Nanobody substitutions against a Cytophagales NUDIX domain-containing protein

The surface covered by the nanobody on this NUDIX domain-containing protein from Cytophagales centres on a strand with a run of phenylalanines. Around it lie a helix and several loops that present lysines, acidic side chains and backbone groups. All structures and binding outcomes here are computed predictions, and none has been measured.

Target sequence: MEEKVVIVNPANEIIDVVPRSVMRANILLHRASYVIVTNSKGAILVQKRSDRKDLYPSYFDPTTGGVVTENESYEQNAVRELEEEVGITGVTLKSLFDIHFENEYVKVWGYVFLTTYDGPIKPMDGEVVDFFFLKPRELETFMKQEPIMPDGEMVIKKYLGMG

Starting nanobody (VHH, 121 residues): QVQLVESGGGLVQPGGSLRLSCAASGFTFSIYYMTWVRQAPGKGPEWIATIESDGDTDYADSTKGRFTISRDNAKNTLYLQMTSLKPEDTALYYCARVAGIEDLEDWLKYRGPGTQVTVSS

Co-folded model of the target and the binder:
């Protein structure tokens, strides 16, 4: 059955729970989690999206996360998406900041977390087809040369500008 | 499309030296971590060393000080310089592209066929 996702107003108050397809078709403002995954060497995990994705196929994403579903918090979603996308479990998430992203396809009230992880990365669901770690300087160069998820780019630029 | 091809193995006497090479193609070599893994007959895989995209390195205790991993991003080539070789270094040596520093779970997906190193009198 199709999962239901949380719809919010601009004040981040829940106003509805709808099927994911309804949210996409109507470009509804929804919640999403974003996790910046670092390793102990200070590098950031970058993922390559499947060429089968409906939006932004084969784009790179310097964040891990997803759309917040019915009955879960931002943090619960972040934990679930880490396991589902990259096989990461047992980590502590540090809360960083919110982001507000909008374009012609999506409207997001997002929340950004940070974690450090040195264990194995295991793509679990086929939606991520490749991944690697880049230190901030390498990532800046990479983002100028490759197609980057626009919301993930917003997140990473805000994160790197804070340092 | 990822292709990794090891070379430089062979028969060498104890105490000798050998340099392995790994030619990479089909992917952007310069952004990935690369690793050497070896497997002796009847044994599980053993991680040897990993080199990050920027040249930072990590070594297994069993080979630290005797083996040196390096890369030439302009030539898409990974190297393993081995010195002070011992009979227990006899194994099939694999080049692999990996995400983790000591990650033996990833190496099976993007690896070469291996090159044999035999250390014997």
């Amino acid at each position: 059955m199709e999962e239901k996702v949380v719809i919010v107003n601009p004040a981040n108050e829940i106003i509805d729970v709808v099927p994911r397809s309804v949210m996409r078709a109507n470009i509804l403002l929804h919640r999403a989690s974003y996790v910046i995954v670092t390793n102990s060497k200070g590098a950031i995990l970058v993922q390559k999206r499947s060429d089968r994705k409906d939006l932004y196929p084969s784009y790179f994403d310097p964040t891990t996360g997803g759309v917040v579903t019915e009955n879960e918090s931002y943090e619960q979603n972040a934990v679930r998406e880490l396991e589902e996308e990259v096989g990461i479990t047992g980590v502590t998430l540090k809360s960083l900041f919110d982001i507000h992203f909008e374009n012609e396809y999506v409207k997001v009230w997002g929340y950004v977390f940070l974690t450090t992880y040195d264990g194995p990365i295991k793509p679990m669901d086929g939606e991520v087809v490749d991944f690697f770690f880049l230190k901030p300087r390498e990532l800046e160069t990479f983002m100028k040369q490759e197609p980057i998820m626009p919301d993930g780019e917003m997140v990473i630029k805000k994160y790197l500008g804070m340092g | 499309q990822v292709q990794l091809v090891e070379s430089g193995g062979g028969l060498v006497q104890p105490g000798g030296s050998l340099r392995l090479s790994c030619a990479a193609s089909g992917f952007t070599f310069s952004i990935y971590y690369m690793t050497w893994v070896r497997q002796a007959p009847g044994k599980g895989p053993e991680w040897i060393a990993t080199i990050e995209s920027d040249g930072d390195t990590d070594y297994a205790d069993s080979t630290k000080g005797r083996f040196t991993i390096s890369r030439d991003n302009a030539k898409n080539t990974l190297y393993l310089q081995m010195t002070s070789l011992k009979p227990e270094d006899t194994a099939l040596y694999y080049c692999a592209r990996v995400a983790g520093i000591e990650d033996l779970e990833d190496w099976l997906k993007y690896r070469g066929p291996g090159t044999q190193v035999t250390v014997s009198s």

Numbering runs sequentially along each chain and follows no antibody scheme. Each candidate is built on the best design so far, the incumbent, and is compared with it.

Candidate 1 is Ile31Thr in CDR1, where the isoleucine rests against target Phe132. This variant is predicted to be a far weaker binder than the incumbent, which is still the starting design. No reliable bound arrangement emerges, so the new contacts cannot be read. Threonine is smaller and more polar, and probably covers the aromatic ring poorly.

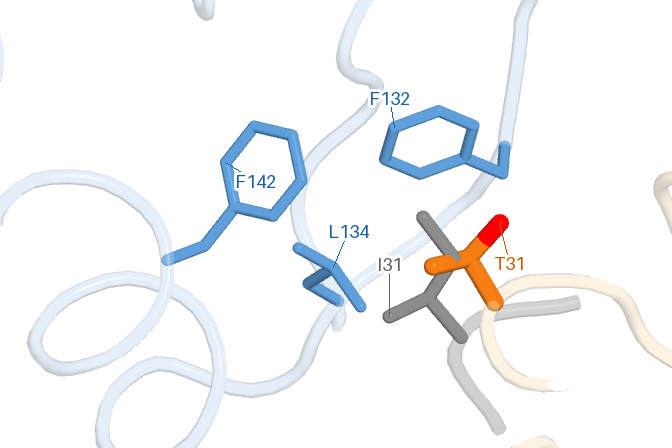
Ile31Thr beside target Phe132, Leu134 and Phe142, with the old side chain in gray, the new one in orange and target residues in blue. Here and below, any dashes link polar atoms that lie close in one sampled model; the text goes by what most predictions agree on, which may be fewer bonds.

Candidate 2 is Tyr33Glu, also in CDR1. The tyrosine hydrogen-bonds to target Asn39 and lies against Phe133. In predicted binding, this is a large step backward, and the placement of the nanobody becomes uncertain. Glutamate can accept hydrogen bonds, but it has no ring to lay against Phe133, and holding a charge beside that nonpolar surface is likely costly.

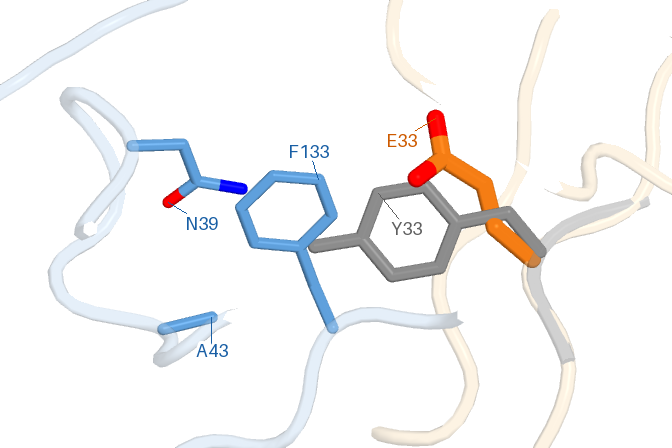
Tyr33Glu, overlaid on the earlier design's pose, with target Asn39, Ala43 and Phe133.

Candidate 3 is Ile31Tyr, again replacing the CDR1 isoleucine that contacts target Phe132. Its computed binding outperforms the incumbent's, and it takes over. Tyr31 keeps the Phe132 contact, reaches target Phe142 and Glu146, and hydrogen-bonds to the latter. Elsewhere, binder Asp54 settles against target Glu138, and binder Ile101 against target Asn39. The site appears to suit a large ring that spans both phenylalanines and ends in a polar group.

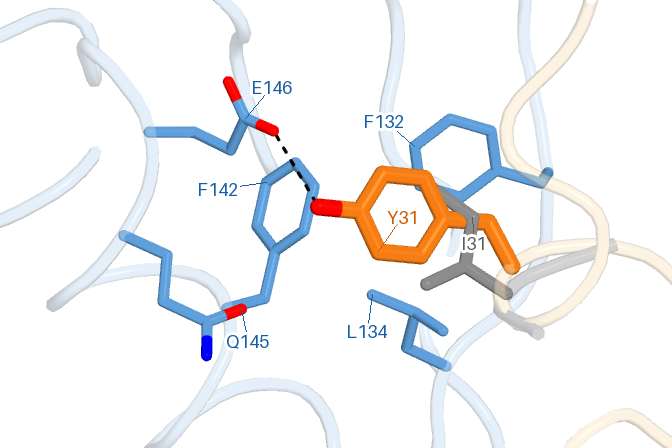
Ile31Tyr among target Phe132, Leu134, Phe142, Gln145 and Glu146.

Candidate 4 combines Glu52Ile and Asp54Ser in CDR2 with Glu102Ser in CDR3. Glu52 forms salt bridges with target Lys41 and Lys135, Asp54 pairs with Lys135 while lying against Glu138, and Glu102 touches the similarly charged target Asp118. The model estimates that the set diminishes binding, so it is dropped. Ile52 still touches Lys41, Ser54 touches Lys135 and has a backbone hydrogen bond with Glu138, and Ser102 has no lasting partner. The lost salt bridges may outweigh any relief of repulsion, though no single substitution can be blamed.

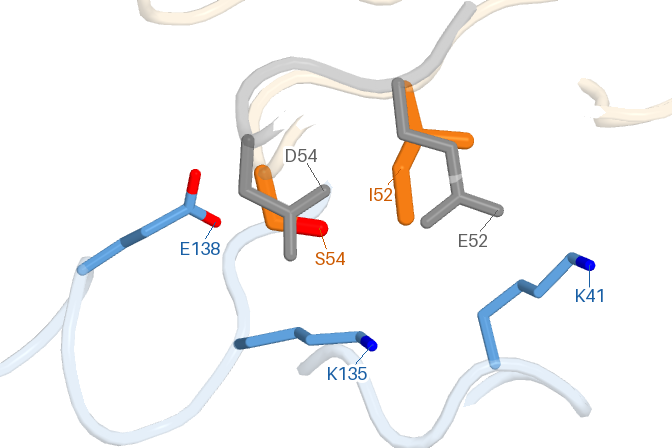
Asp54Ser and Glu52Ile with target Lys41, Lys135 and Glu138.

Candidate 5 is Glu105Asp in CDR3. The glutamate pairs with target Lys122 in the starting design but has no persistent contact in the incumbent. The variant is predicted to bind about equally well, and Glu105 stays. The aspartate finds no regular partner either, so shortening this side chain presumably leaves the interface much as it is.

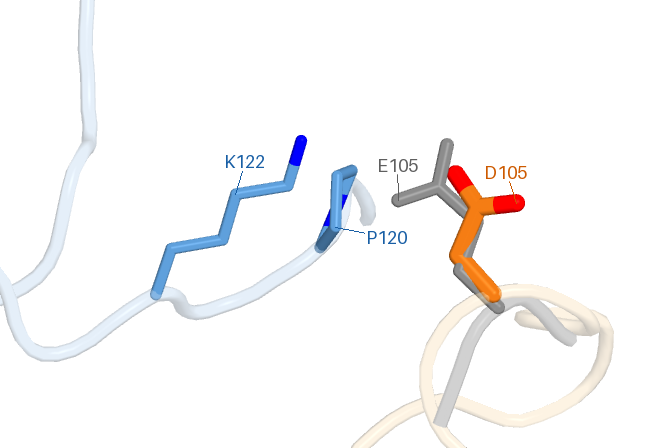
Glu105Asp near target Pro120 and Lys122.

Candidate 6 is Ser53Thr in CDR2, where the serine hydrogen-bonds to target Glu138. For modelled binding, it is a step back from the incumbent. Threonine preserves the hydrogen bond, but the neighbouring binder Asp54 no longer rests against Glu138. The added methyl group may nudge a closely fitted loop out of position.

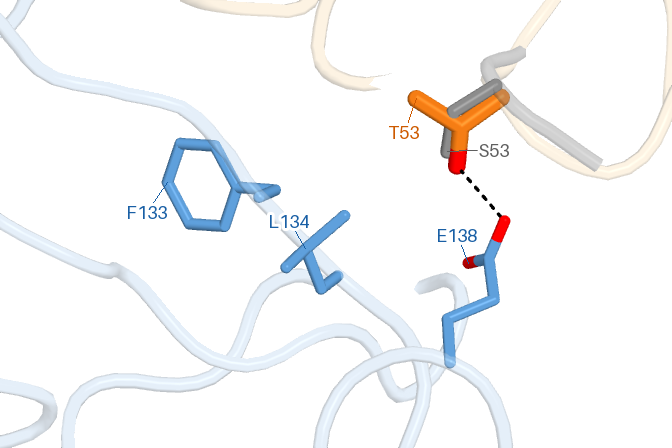
Ser53Thr beside target Phe133, Leu134 and Glu138.

Candidate 7 is Glu102Asp, shortening the CDR3 acid that lies against target Asp118. It roughly matches the incumbent in predicted binding and is not carried forward. Asp102 makes a backbone-to-backbone hydrogen bond with Asp118 and touches target Gly119. These contacts seem to be worth about as much as the ones they replace.

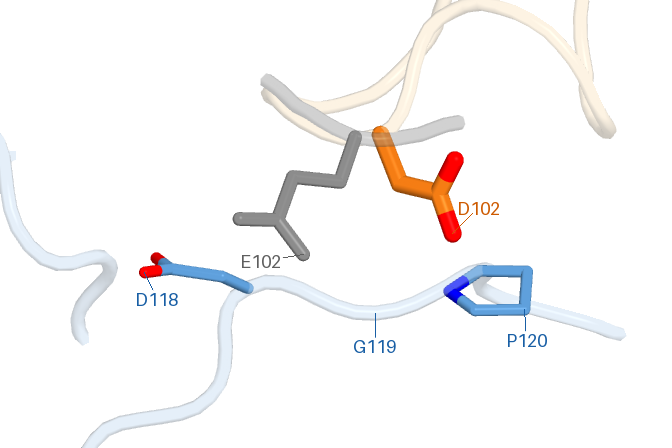
Glu102Asp with target Asp118, Gly119 and Pro120.

Candidate 8 is Glu102Arg, reversing the charge of that same residue next to target Asp118. The calculation shows essentially no change in binding, and the incumbent stands. Arginine could in principle pair with the aspartate, but it makes no stable contact, and binder Ile101 loses touch with target Asn39. Together with the previous candidate, this suggests that charge at position 102 matters little.

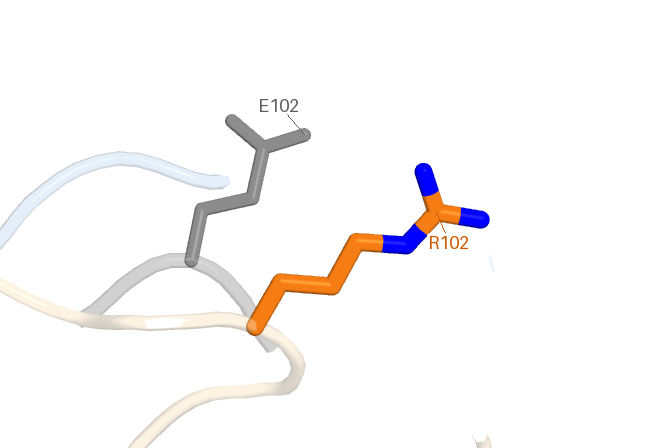
Glu102Arg, with the old binder overlaid on the new pose and no target residue near enough to draw.

Candidate 9 is Asp54Tyr in CDR2. The aspartate sits against target Lys135 and Glu138, forming a salt bridge with the lysine. The variant is expected to be a much weaker binder than the incumbent, and it yields no trustworthy complex. A plausible reading is that tyrosine both removes the charge pair and is too bulky for the space.

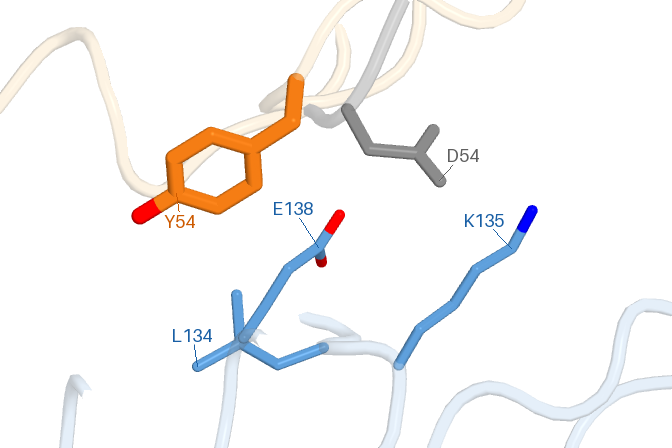
Asp54Tyr with target Leu134, Lys135 and Glu138.

Candidate 10 alters all three CDRs with Tyr33Asn, Asp54Tyr and Ala99Ile. In the incumbent, Tyr33 engages target Asn39 and Phe133, Asp54 pairs with target Lys135, and Ala99 touches target Phe131. In predicted binding, the combination is a major setback, again without a dependable pose. Asp54Tyr alone already produces a large loss, so this result says little about the other two substitutions.

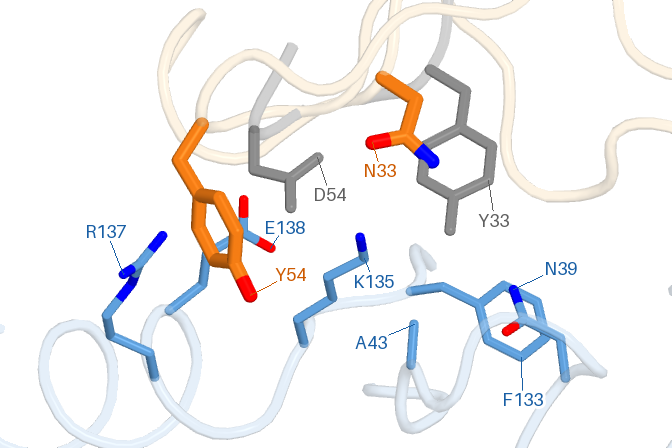
Asp54Tyr and Tyr33Asn with target Asn39, Ala43, Phe133, Lys135, Arg137 and Glu138.

Candidate 11 is Ala99Phe, placing a ring where a CDR3 methyl group meets target Phe131. Its modelled binding falls short of the incumbent's. Phe99 contacts the same residue and gains no other partner, while binder Glu52 loses its packing against target Lys41 and binder Ile101 parts from target Asn39. The extra bulk probably displaces other parts of the interface.

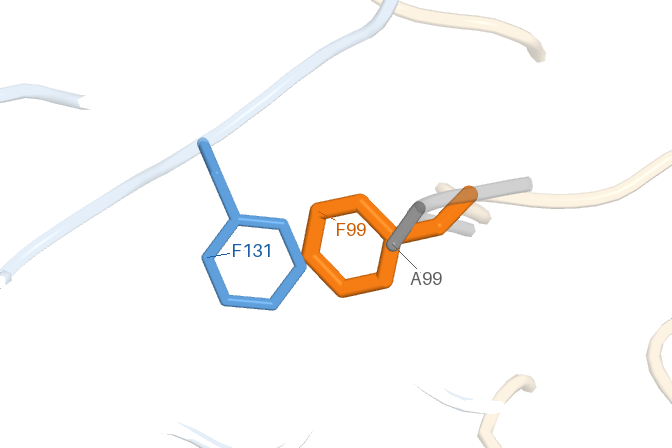
Ala99Phe next to target Phe131.

Candidate 12 is Ile101Val in CDR3, where the isoleucine leans on target Asn39 and Lys41. The model estimates reduced binding, so Ile101 remains. Valine keeps no consistent contact with the target. It is only one carbon smaller, but that carbon apparently provides the necessary reach.

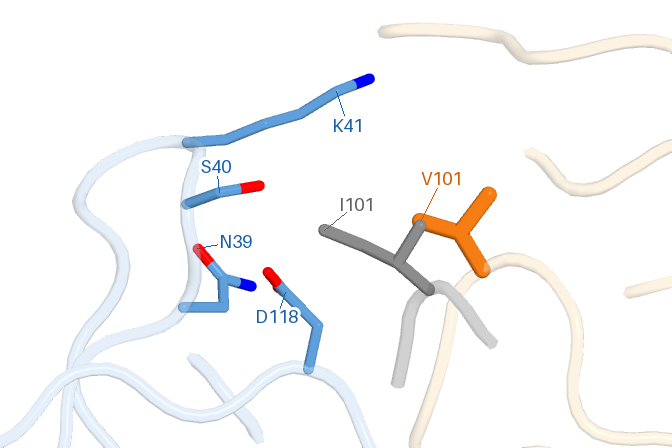
Ile101Val with target Asn39, Ser40, Lys41 and Asp118.

Candidate 13 is Asp103Trp in CDR3, replacing an aspartate that rests on target Pro120. This variant is predicted to be a far stronger binder and becomes the incumbent. The tryptophan has no lasting contact with the target, so its own interactions do not explain the gain. Nearby, binder Ala99 gains a backbone-to-backbone hydrogen bond with target Phe133, and binder Ile101 and Glu102 meet target Asp118 and Gly119, respectively. Binder Tyr32 loses its packing against target Asp130. The effect may be indirect, through a change in how CDR3 sits.

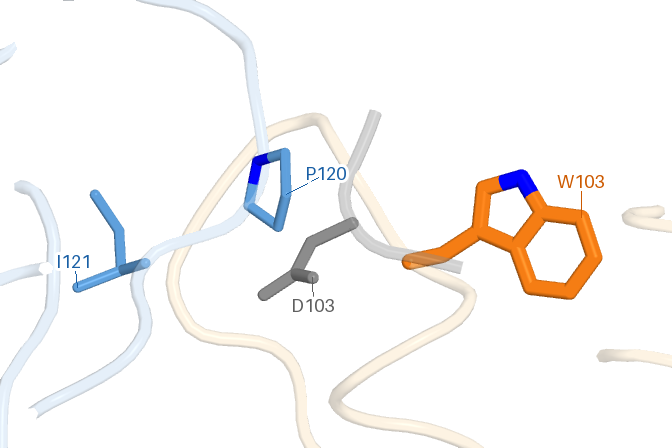
Asp103Trp near target Pro120 and Ile121.

Candidate 14 combines Glu52Leu, Gly100Gln and Trp103Asp, which restores the original aspartate. In the incumbent, Glu52 pairs with target Lys41 and Lys135, Gly100 in CDR3 only grazes target Phe133, and Trp103 has no regular partner. In computed binding, the set is an improvement, and all three substitutions are carried forward.

Gln100 hydrogen-bonds to target Asn39 and to the backbone of Tyr117 and Gly119, while fitting against Asp118, Gly119 and Phe133. Leu52 gives up the salt bridges but stays against Lys41, and Asp103 returns to target Pro120. Binder Tyr32 regains its packing against target Asp130, and binder Ala99 loses its backbone bond to Phe133. Binder Glu102 trades its contacts with Gly119 and Pro120 for a backbone bond with Asp118, close to that residue's like charge. Glutamine is an attractive explanation, since its amide can both donate and accept hydrogen bonds in a space that glycine leaves empty, but no candidate tests it alone.

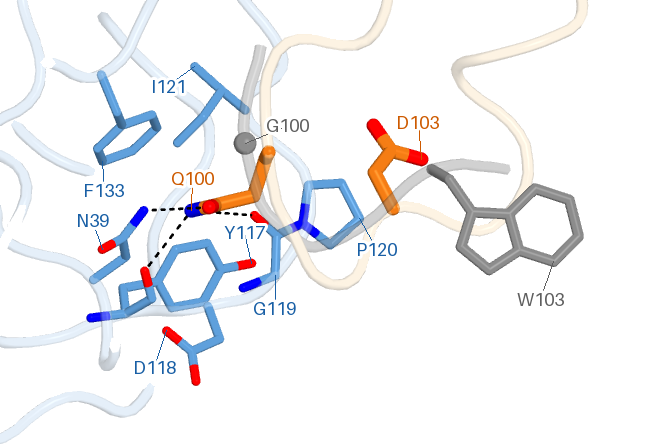
Gly100Gln and Trp103Asp with target Asn39, Phe133 and the stretch from Tyr117 to Ile121.

Candidate 15 is Asp56Arg in CDR2, where the aspartate forms a salt bridge with target Lys135. It underperforms the incumbent in predicted binding by a wide margin. The arginine lies against target Lys41 and hydrogen-bonds to its backbone, but the salt bridge is gone. Binder Tyr31, Tyr32 and Asp54 also lose packing against target Glu146, Asp130 and Glu138, respectively. A long, positive side chain near two lysines probably unsettles the fit well beyond its own position.

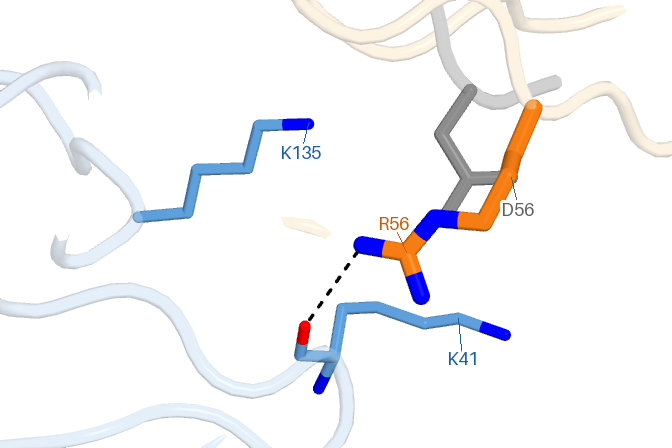
Asp56Arg with target Lys41 and Lys135.

The best design overall is candidate 14, which differs from the start by Ile31Tyr, Glu52Leu and Gly100Gln. It is predicted to bind far better than the starting nanobody, and its interface is modelled with confidence.

Final sequence: QVQLVESGGGLVQPGGSLRLSCAASGFTFSYYYMTWVRQAPGKGPEWIATILSDGDTDYADSTKGRFTISRDNAKNTLYLQMTSLKPEDTALYYCARVAQIEDLEDWLKYRGPGTQVTVSS

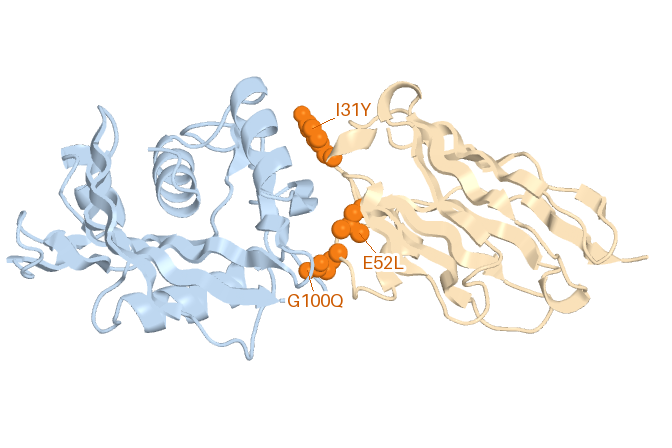
The whole final complex, with the target in pale blue, the binder in pale orange and the side chains that differ from the start as orange spheres.

Against this target, the predictions favor aromatic CDR1 side chains with polar tips. Binder Tyr31, Tyr32 and Tyr33 together cover target Phe132, Phe133 and Phe142, and hydrogen-bond to Glu146, Asp130 and Asn39, respectively. In CDR2, they favor a small serine at 53 facing target Glu138, and aspartates at 54 and 56 facing target Lys135. Position 52 can do without its charge, at least as leucine in the final combination.

In CDR3, the preferred arrangement has a small residue at 99 against target Phe131 and the full reach of isoleucine at 101. It also includes a glutamine at 100 linking target Asn39 to the backbone around Gly119, although its separate contribution is untested. Positions 102 and 105 tolerate the single substitutions tried. Tryptophan at 103 gives a large predicted gain in one background, but the best design does without it. The predictions argue against threonine at 31, glutamate at 33, added bulk at 53, 54 or 99, a shorter side chain at 101, and arginine at 56 beside the target's lysines.